User: The target is a CspA family cold shock protein from Rhizobiaceae.

Target sequence: MPTGKVKWFSVSKGYGFIKPDDGSPDIFLHLSKVQEAKLPTLEAGTTLQYSIGSRNGKAFAEGLSIVAKPATSDRSGSDFETEFEKEWGLRRR

Starting antibody Fv, numbered sequentially along each chain: VH: QITLKESGPTLVKPTQTLTLTCTFSGFSPNLKLVLDSWIRQPPGKALEWLALIFDNDHKINNPSLKSRLTVTKDTSKNQVVLTMTNMDPVDTATYYCAREKYFSPDVYWGQGTLVTVSS VL: DIQMTQSPSSLSTSVGDRVTITCRASQGLPVLAAWYQQKPGKAPKLLIYETSKLQSGVASRFSGSGSGTDFTFTISSLQPEDVATYFCQQNYYYPYTFGQGTKLEIK

Predicted starting complex, target first:
């Protein structure tokens, strides 16, 4: 069964993407498949196990289960968290 | 009437950057699950998919060209823009834009624009 | 990348003849995304989607079949307006890939 991490997911847009652990291109994830699996709202970084379905020739993730919650940054400590926030546009004085 | 129109230069010198714009007309506002693609076809050769962008700004590029390609969109102008760096004569092709809904068979193509790369 | 290989590369036949074109994928596909028709100087036109489904407004003489890696496109009775290049497409794996095309001519 393939596994990957939620790259982002939007309930308002009704879809998101999984970054596969094997480095293959991102795979489409529709809200209906999250609901069919009875999963909670998916945070970025959540590890999913899934199978690959098809509609109109295009791939999408289905048969979802949560394998792991989002990991914290591999770097621990406030310095790494602060630097990460700075790189993503959060201001610091 | 639904149309897609590619615009940009028709002649580019080697090493220059190509910028092409696709302008969409006749589509309903606030489309969902829409993706826009750039595809090229060298004279007498197969079509080659270059990149796509979803309505939520998610992008997927052809890995063989990934460092050369940038796709952006300007929703206020109903436009999608392809930028391709370091052009070479082998990049001479007709460039198409296309729009589709992710799970729908309906696909709309532009008429194409021939881009020639030569000195 | 998934290579899509068509056969034959070109075909010359008569009006009314049955035309068969094959497309082989380098890996199995759940369906073949499309068969396209392209006339010189024009954008591709979708004829068949999901292996065998006829696009709206497309003549019933066109059909498709196949599974796994082997797919077939058929014109039951060739018409003069069917002179074109035909090619298959997969959109299951990224990058999306197209067959190299089959040029169809009338004798």
């Amino acid at each position: 069964m393939p596994t990957g991490k939620v790259k982002w997911f939007s309930v308002s847009k009704g879809y998101g993407f999984i970054k596969p652990d094997d480095g293959s291109p991102d795979i489409f994830l529709h809200l209906s498949k999250v609901q069919e699996a009875k999963l909670p709202t998916l945070e970025a970084g959540t590890t999913l196990q899934y199978s690959i379905g098809s509609r109109n020739g295009k791939a999408f993730a289905e048969g979802l289960s949560i394998v792991a919650k989002p990991a914290t940054s591999d770097r621990s400590g406030s310095d790494f968290e602060t630097e990460f926030e700075k790189e993503w546009g959060l201001r610091r004085r | 009437q639904i149309t897609l129109k590619e615009s940009g230069p028709t002649l580019v010198k080697p090493t220059q950057t190509l910028t092409l714009t696709c302008t969409f007309s006749g589509f309903s506002p606030n489309l969902k699950l829409v993706l826009d693609s750039w595809i090229r076809q060298p004279p007498g050769k197969a079509l080659e998919w270059l990149a796509l962008i979803f309505d939520n700004d998610h992008k997927i590029n052809n890995p063989s060209l990934k460092s050369r390609l940038t796709v952006t969109k300007d929703t206020s102008k109903n436009q999608v823009v392809l930028t391709m760096t370091n052009m070479d004569p082998v990049d001479t092709a007709t460039y198409y834009c296309a729009r589709e809904k992710y799970f729908s068979p309906d696909v709309y193509w532009g008429q194409g624009t021939l881009v020639t790369v030569s000195s | 990348d998934i290579q899509m290989t068509q056969s034959p590369s070109s075909l010359s036949t008569s009006v009314g003849d049955r035309v068969t074109i094959t497309c082989r994928a380098s890996q199995g596909l759940p369906v073949l995304a499309a068969w396209y028709q392209q006339k010189p100087g024009k954008a591709p036109k979708l004829l068949i989607y999901e292996t065998s489904k006829l696009q709206s407004g497309v003549a019933s003489r066109f059909s498709g079949s196949g599974s796994g890696t082997d797919f077939t496109f058929t014109i039951s009775s060739l018409q003069p307006e069917d002179v074109a290049t035909y090619f298959c497409q997969q959109n299951y794996y990224y990058p999306y890939t197209f067959g190299q095309g089959t040029k169809l001519e009338i004798k």

Model: All structures and binding outcomes discussed here are computed predictions, not measurements.

User: How does a candidate fare with heavy-chain phenylalanine 103 to isoleucine and light-chain glutamate 50 to valine?

Model: It underperforms its parent, the starting design, by a wide margin in silico. In the parent, heavy-chain Phe103 in CDR-H3 rests against target Phe28, Arg55 and Phe60, while light-chain Glu50 in CDR-L2 hydrogen-bonds to the backbone of target Asn56. Isoleucine lacks the ring and valine cannot make that bond, but the candidate has no reliable modelled placement, and neither substitution can be singled out.

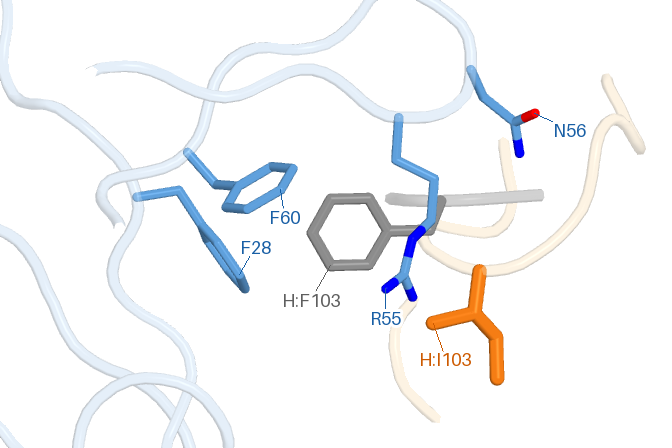
Heavy-chain phenylalanine 103 to isoleucine, overlaid on the parent's pose, with the old side chain gray, the new one orange, and target Phe28, Arg55, Asn56 and Phe60 blue. The close-ups each come from a single predicted structure, whose polar contacts are dashed; some don't hold up in repeat predictions, and the text doesn't count them.

User: What about heavy-chain tyrosine 102 to phenylalanine with light-chain tyrosine 96 to tryptophan?

Model: This pair greatly outperforms the parent in silico and is carried forward. Heavy-chain Phe102 gives up a hydrogen bond to the backbone of target Ala59, but still touches target Phe28 and Lys58 and bonds to that lysine through its backbone. In CDR-L3, Tyr96 only grazes target Lys58, whereas Trp96 lies against it. The broader ring may cover the lysine's hydrocarbon stem better, though the credit belongs to the pair. Heavy-chain His58 also gains a hydrogen bond to target Trp8, and heavy-chain Phe103 reaches target His30.

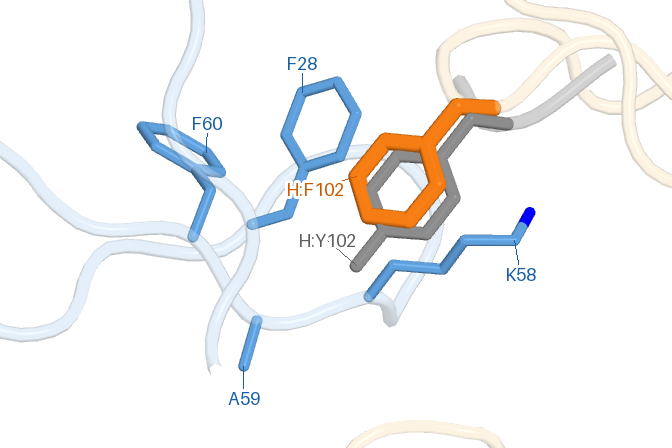
Heavy-chain tyrosine 102 to phenylalanine, beside target Phe28, Lys58, Ala59 and Phe60.

User: And light-chain tyrosine 94 to phenylalanine?

Model: In silico it underperforms the parent. Either ring at this CDR-L3 position meets target Pro25, so the local contacts do not explain the drop. Farther away, heavy-chain Phe103 loses touch with target His30.

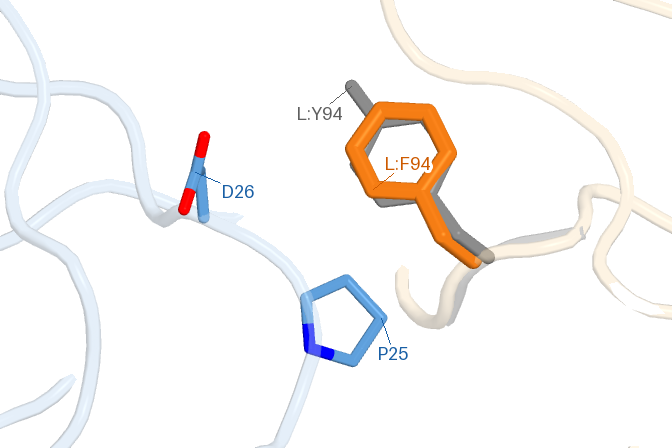
Light-chain tyrosine 94 to phenylalanine, near target Pro25 and Asp26.

User: What happens with heavy-chain phenylalanine 54 to leucine plus heavy-chain histidine 58 to isoleucine?

Model: The candidate underperforms heavily in silico. In the parent's CDR-H2, Phe54 sits on an aromatic patch formed by target Tyr15, Phe17 and Phe28, and its neighbour His58 hydrogen-bonds to target Trp8 and Asp26. Aliphatic replacements offer neither flat rings nor polar groups, which may be the problem, although the new contacts are too uncertain to read.

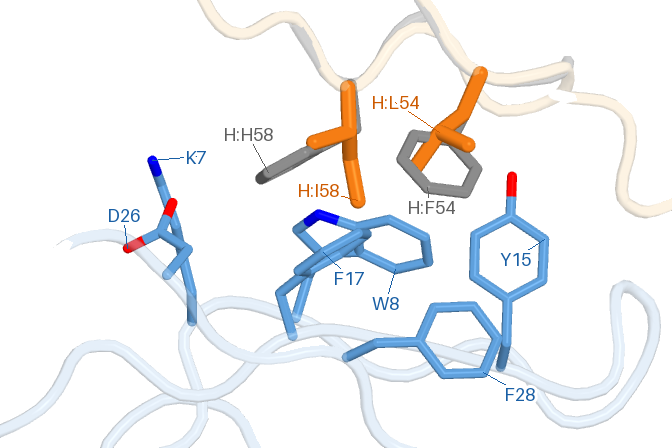
Heavy-chain phenylalanine 54 to leucine and histidine 58 to isoleucine, overlaid on the parent's pose, with target Trp8, Tyr15, Phe17, Asp26 and Phe28.

User: How about heavy-chain phenylalanine 54 to tryptophan alone?

Model: It underperforms the parent severely in silico. Tryptophan touches the same three target aromatics, and heavy-chain Phe102 gains contact with target Phe60. However, heavy-chain His58 loses target Lys7 and Trp8, including the hydrogen bond to the latter. The bulkier ring plausibly disturbs how the rest of CDR-H2 sits.

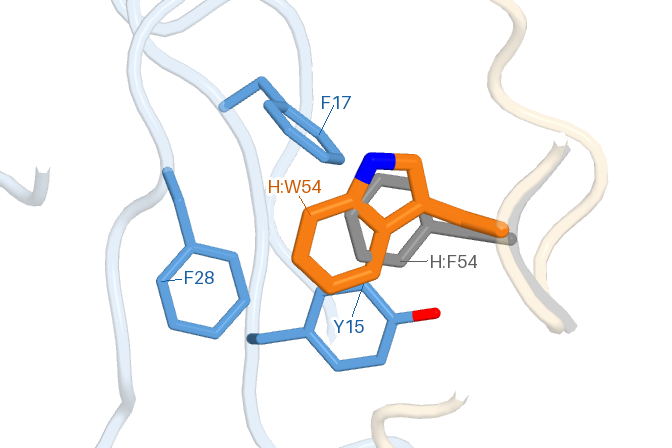
Heavy-chain phenylalanine 54 to tryptophan, with target Tyr15, Phe17 and Phe28.

User: What comes of heavy-chain leucine 33 to methionine and light-chain valine 31 to glutamine?

Model: Together they underperform by a large margin in silico. The parent's heavy-chain Leu33, in CDR-H1, contacts target Tyr15, Phe28 and His30, while light-chain Val31 in CDR-L1 just brushes target Ser54 and Gly57. A longer, flexible methionine might fit the aromatic patch poorly, but with two substitutions and no dependable pose, the cause stays open.

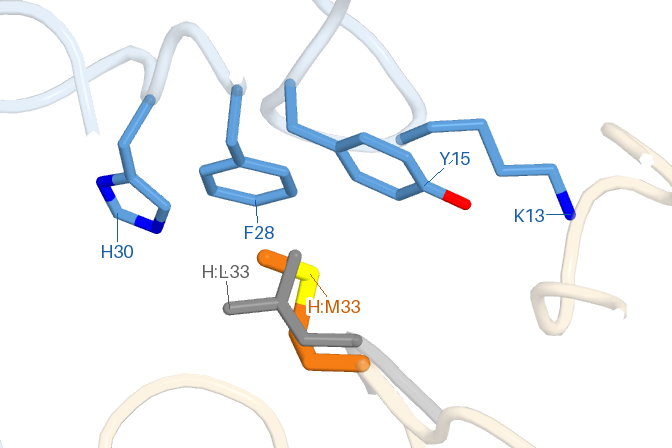
Heavy-chain leucine 33 to methionine, with target Lys13, Tyr15, Phe28 and His30.

User: And heavy-chain aspartate 55 to glycine with light-chain tyrosine 92 to methionine?

Model: This candidate greatly underperforms in silico. In the parent, heavy-chain Asp55 hydrogen-bonds to target Tyr15. Light-chain Tyr92 lies across target Ile52, Ser54, Gly57 and Ala59, pairing backbone to backbone with that glycine. The substitutions remove a polar side chain and a ring from separate parts of the interface. Either could matter, and no trustworthy complex emerges to distinguish them.

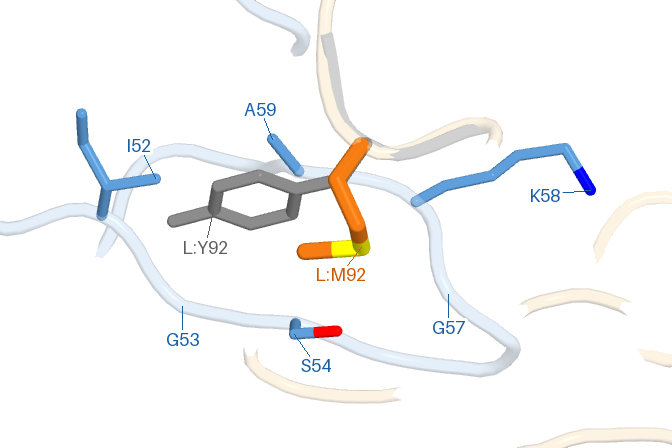
Light-chain tyrosine 92 to methionine, overlaid on the parent's pose, with target Ile52, Ser54, Gly57 and Ala59.

User: What about heavy-chain phenylalanine 54 to glutamate and heavy-chain proline 105 to methionine?

Model: In silico, the pair underperforms the parent sharply. Glutamate puts a charge where heavy-chain Phe54 meets the target's aromatic patch, which is probably costly to bury. Methionine replaces a rigid CDR-H3 proline that touches target Asn56. The candidate cannot be placed with confidence, so this reasoning rests on the parent's structure.

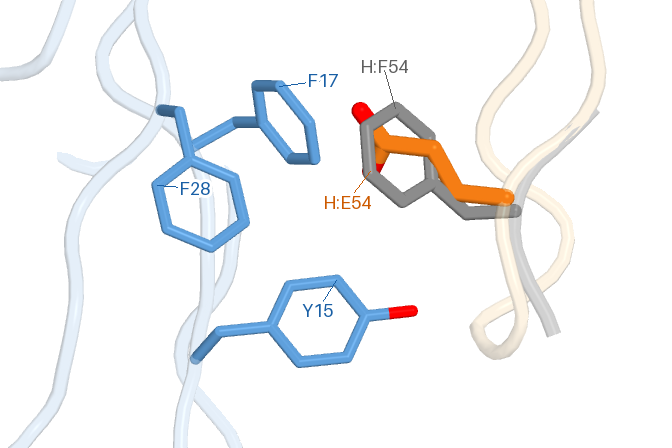
Heavy-chain phenylalanine 54 to glutamate, overlaid on the parent's pose, with target Tyr15, Phe17 and Phe28.

User: How does heavy-chain serine 104 to tyrosine do?

Model: It roughly matches the parent in silico and is not kept. The serine skims target Asn56 and Lys58, while the tyrosine hydrogen-bonds to target Asn56 through its own backbone. Such a bond needs no particular side chain, so the ring appears to add little.

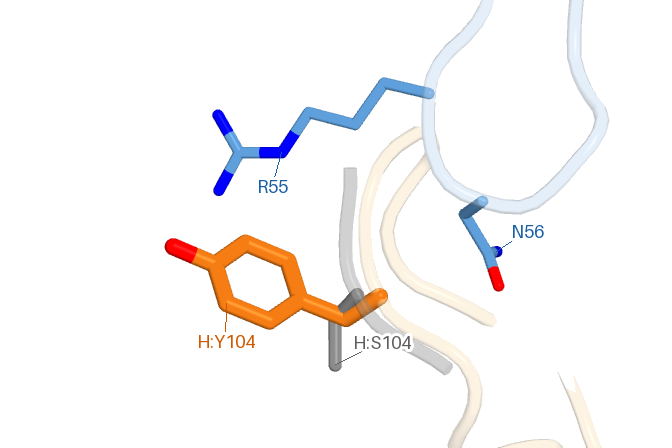
Heavy-chain serine 104 to tyrosine, near target Arg55 and Asn56.

User: What of heavy-chain leucine 33 to valine with light-chain tyrosine 92 to phenylalanine?

Model: The candidate outperforms in silico and becomes the parent. The smaller heavy-chain Val33 keeps target Tyr15 and Phe28 but no longer reaches target His30. Light-chain Phe92 retains all the tyrosine's contacts, including the backbone bond with target Gly57, suggesting that the hydroxyl is dispensable. The contacts do not reveal why the pair improves, or which substitution is responsible.

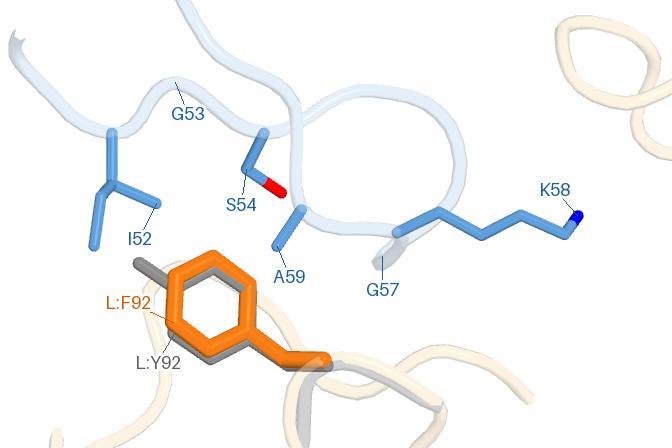
Light-chain tyrosine 92 to phenylalanine, with target Ile52, Ser54, Gly57 and Ala59.

User: And heavy-chain phenylalanine 103 to tyrosine with light-chain glutamate 50 to leucine?

Model: That combination strongly underperforms the parent in silico. Heavy-chain Tyr103 keeps target Phe28, His30 and Arg55 but loses target Phe60. Light-chain Leu50 still touches target Asn56 without bonding to its backbone, and light-chain Asn91 loses a hydrogen bond to the backbone of target Lys58. A looser polar hold on this part of the target is one possible cause.

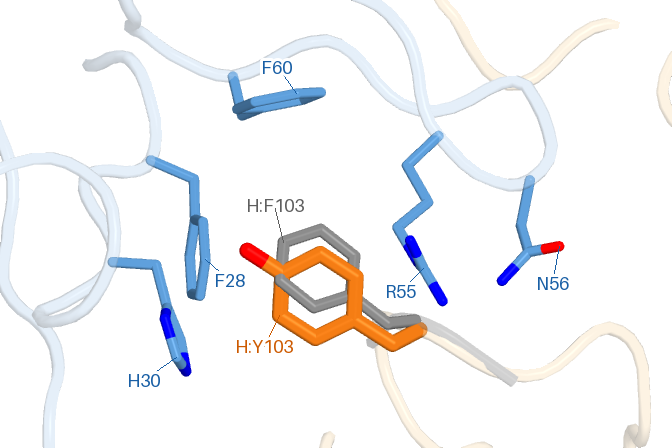
Heavy-chain phenylalanine 103 to tyrosine, with target Phe28, His30, Arg55 and Phe60.

User: What does heavy-chain asparagine 56 to serine do?

Model: It outperforms the parent in silico and takes its place. Like the asparagine, this CDR-H2 serine contacts target Trp8, Lys13 and Tyr15, with both side-chain and backbone hydrogen bonds to that tyrosine. Elsewhere, heavy-chain Phe103 loses a backbone bond to target Asn56. No added contact explains the gain; perhaps the shorter side chain makes the same interactions with less strain.

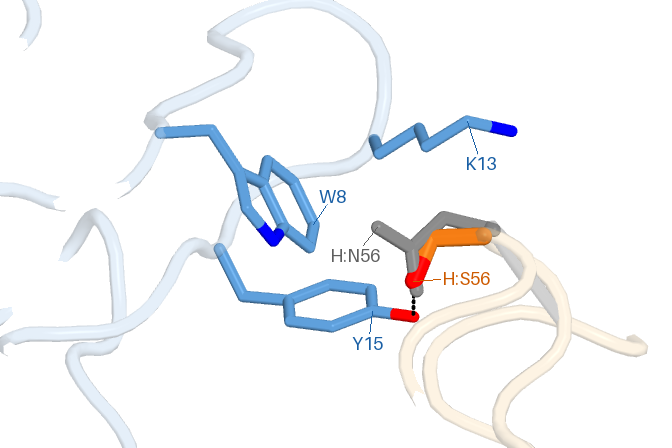
Heavy-chain asparagine 56 to serine, beside target Trp8, Lys13 and Tyr15.

User: How about heavy-chain serine 104 to aspartate and light-chain leucine 32 to tyrosine?

Model: The result is about level in silico, so the parent stays. Either residue at heavy-chain 104 makes a backbone bond to target Asn56. Light-chain Tyr32 reaches target Ser54, where leucine has no steady contact, but light-chain Pro30 lets go of that serine. Likewise, packing against target Lys58 passes from light-chain Asn91 to light-chain Phe92. These exchanges seem to cancel.

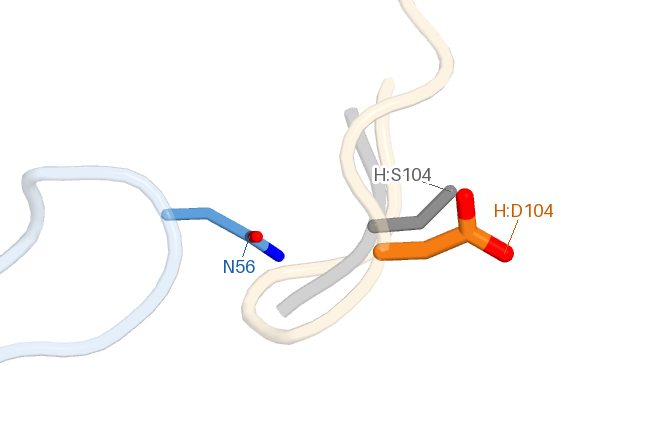
Heavy-chain serine 104 to aspartate, beside target Asn56.

User: And heavy-chain glutamate 100 to aspartate?

Model: It performs much like the parent in silico and is not adopted. Both acids form a salt bridge from CDR-H3 to target Lys58, so charge seems to count more than length. Nearby contacts shuffle: heavy-chain Leu35 meets that lysine as light-chain Asn91 stops packing against it, and heavy-chain Phe102 moves its backbone bond to target Asn56 and touches target Phe60.

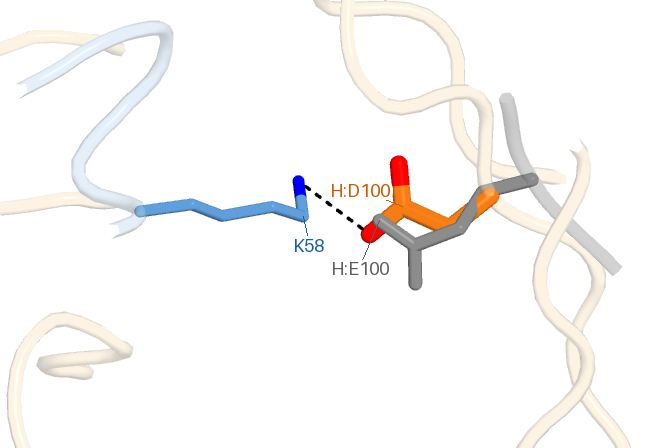
Heavy-chain glutamate 100 to aspartate, with target Lys58.

User: What happens with heavy-chain phenylalanine 103 to aspartate plus heavy-chain proline 105 to histidine?

Model: In silico the candidate is about even with the parent, which remains in place. Heavy-chain Asp103 gives up target Phe28, His30 and Phe60, keeps target Arg55 and adds a backbone bond to target Asn56, which heavy-chain His105 scarcely reaches. The new bond, or an acid near arginine, may compensate. Despite its broad contacts, the phenylalanine ring appears replaceable in this pairing.

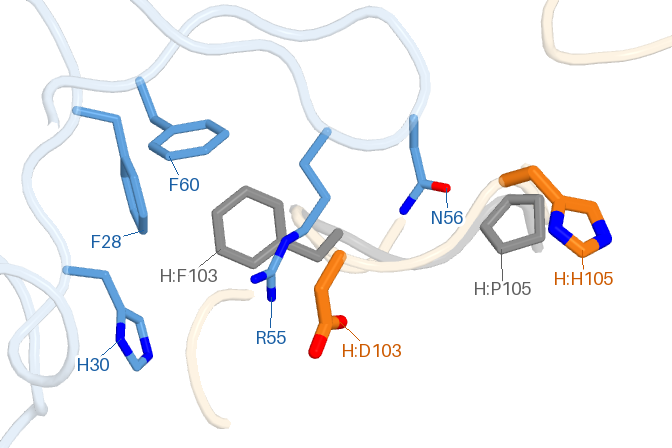
Heavy-chain phenylalanine 103 to aspartate and proline 105 to histidine, with target Phe28, His30, Arg55, Asn56 and Phe60.

User: What about heavy-chain proline 105 to serine alone?

Model: It makes no clear difference in silico, and the proline is kept. Proline rests against target Asn56 and serine only grazes it, suggesting that neither this contact nor the proline's rigidity contributes much.

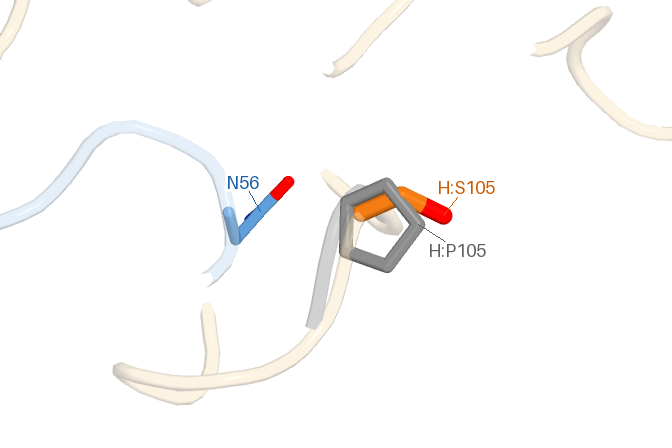
Heavy-chain proline 105 to serine, with the parent overlaid on the candidate's pose, near target Asn56.

User: How do heavy-chain serine 56 to alanine and light-chain valine 31 to isoleucine fare?

Model: They underperform the parent by a long way in silico. Heavy-chain Ala56 preserves the packing and the backbone bond to target Tyr15 but has no hydroxyl for the side-chain bond. Light-chain Ile31 presses against target Asn56 and Gly57, where valine has only glancing contact with that region. The missing bond, crowding of the target loop, or both could be responsible.

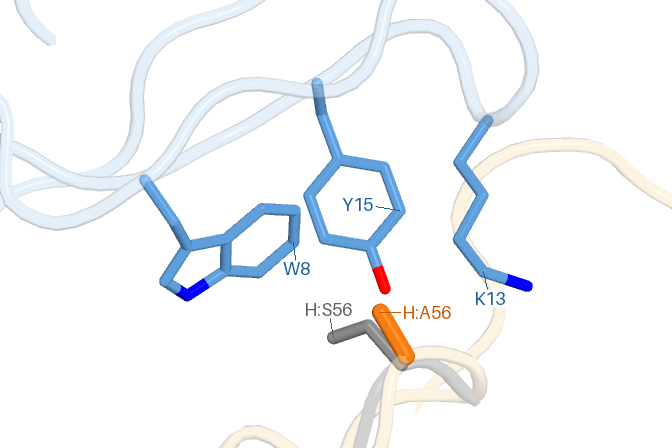
Heavy-chain serine 56 to alanine, beside target Trp8, Lys13 and Tyr15.

User: And heavy-chain histidine 58 to threonine?

Model: This substitution underperforms in silico. Threonine keeps the hydrogen bond to target Trp8 and contact with target Phe17, but loses the bond to target Asp26 and packing against target Lys7, Trp8 and Asp26. Heavy-chain Phe103 regains its backbone bond to target Asn56, apparently without making up the difference. Histidine's polar ring probably spans this site better.

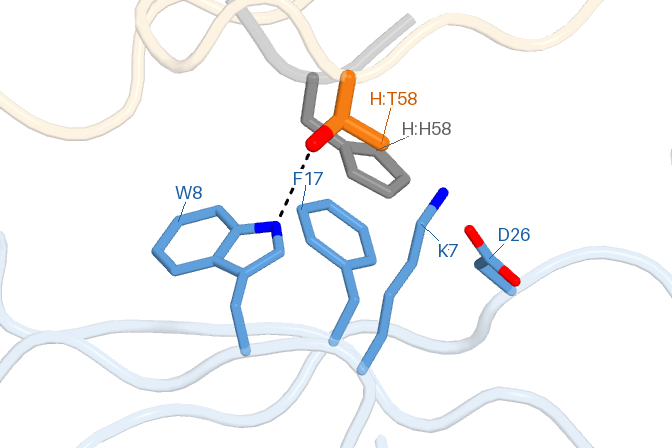
Heavy-chain histidine 58 to threonine, with target Lys7, Trp8, Phe17 and Asp26.

User: Which design comes out best overall?

Model: The current parent does, far outperforming the start in silico. It carries heavy-chain Val33, Ser56 and Phe102 with light-chain Phe92 and Trp96, and its interface is predicted with confidence.

Its sequence is: VH: QITLKESGPTLVKPTQTLTLTCTFSGFSPNLKVVLDSWIRQPPGKALEWLALIFDSDHKINNPSLKSRLTVTKDTSKNQVVLTMTNMDPVDTATYYCAREKFFSPDVYWGQGTLVTVSS VL: DIQMTQSPSSLSTSVGDRVTITCRASQGLPVLAAWYQQKPGKAPKLLIYETSKLQSGVASRFSGSGSGTDFTFTISSLQPEDVATYFCQQNFYYPWTFGQGTKLEIK

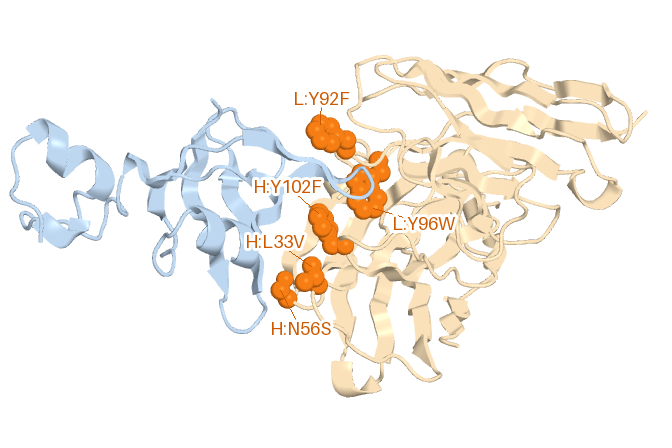
The whole final complex, with the target pale blue, the binder pale orange and side chains that differ from the start as orange spheres.

User: What does this target want from a binder?

Model: The predictions favor closely fitted nonpolar cover for target Tyr15, Phe17 and Phe28, supplied by heavy-chain Phe54, Val33 and Phe102. Size matters at heavy-chain 54, where even tryptophan fares much worse. Around that patch they favor hydrogen bonds, from heavy-chain Asp55 and a small Ser56 to target Tyr15, and from heavy-chain His58 to target Trp8 and Asp26.

At target Lys58, the favored design offers an acid at heavy-chain 100 and rings at heavy-chain 102 and light-chain 96. Light-chain Glu50, Asn91 and Phe92 bond to the target backbone from Asn56 to Lys58, and light-chain 94 does better as tyrosine than phenylalanine. Heavy-chain 104 and 105 look comparatively tolerant.

The predictions argue against replacing heavy-chain Phe54 or His58. More tentatively, since the evidence comes from paired substitutions, they disfavor a nonpolar residue at light-chain 50, a larger one at light-chain 31, methionine at heavy-chain 33 or light-chain 92, and removing the side-chain hydrogen bonds to target Tyr15.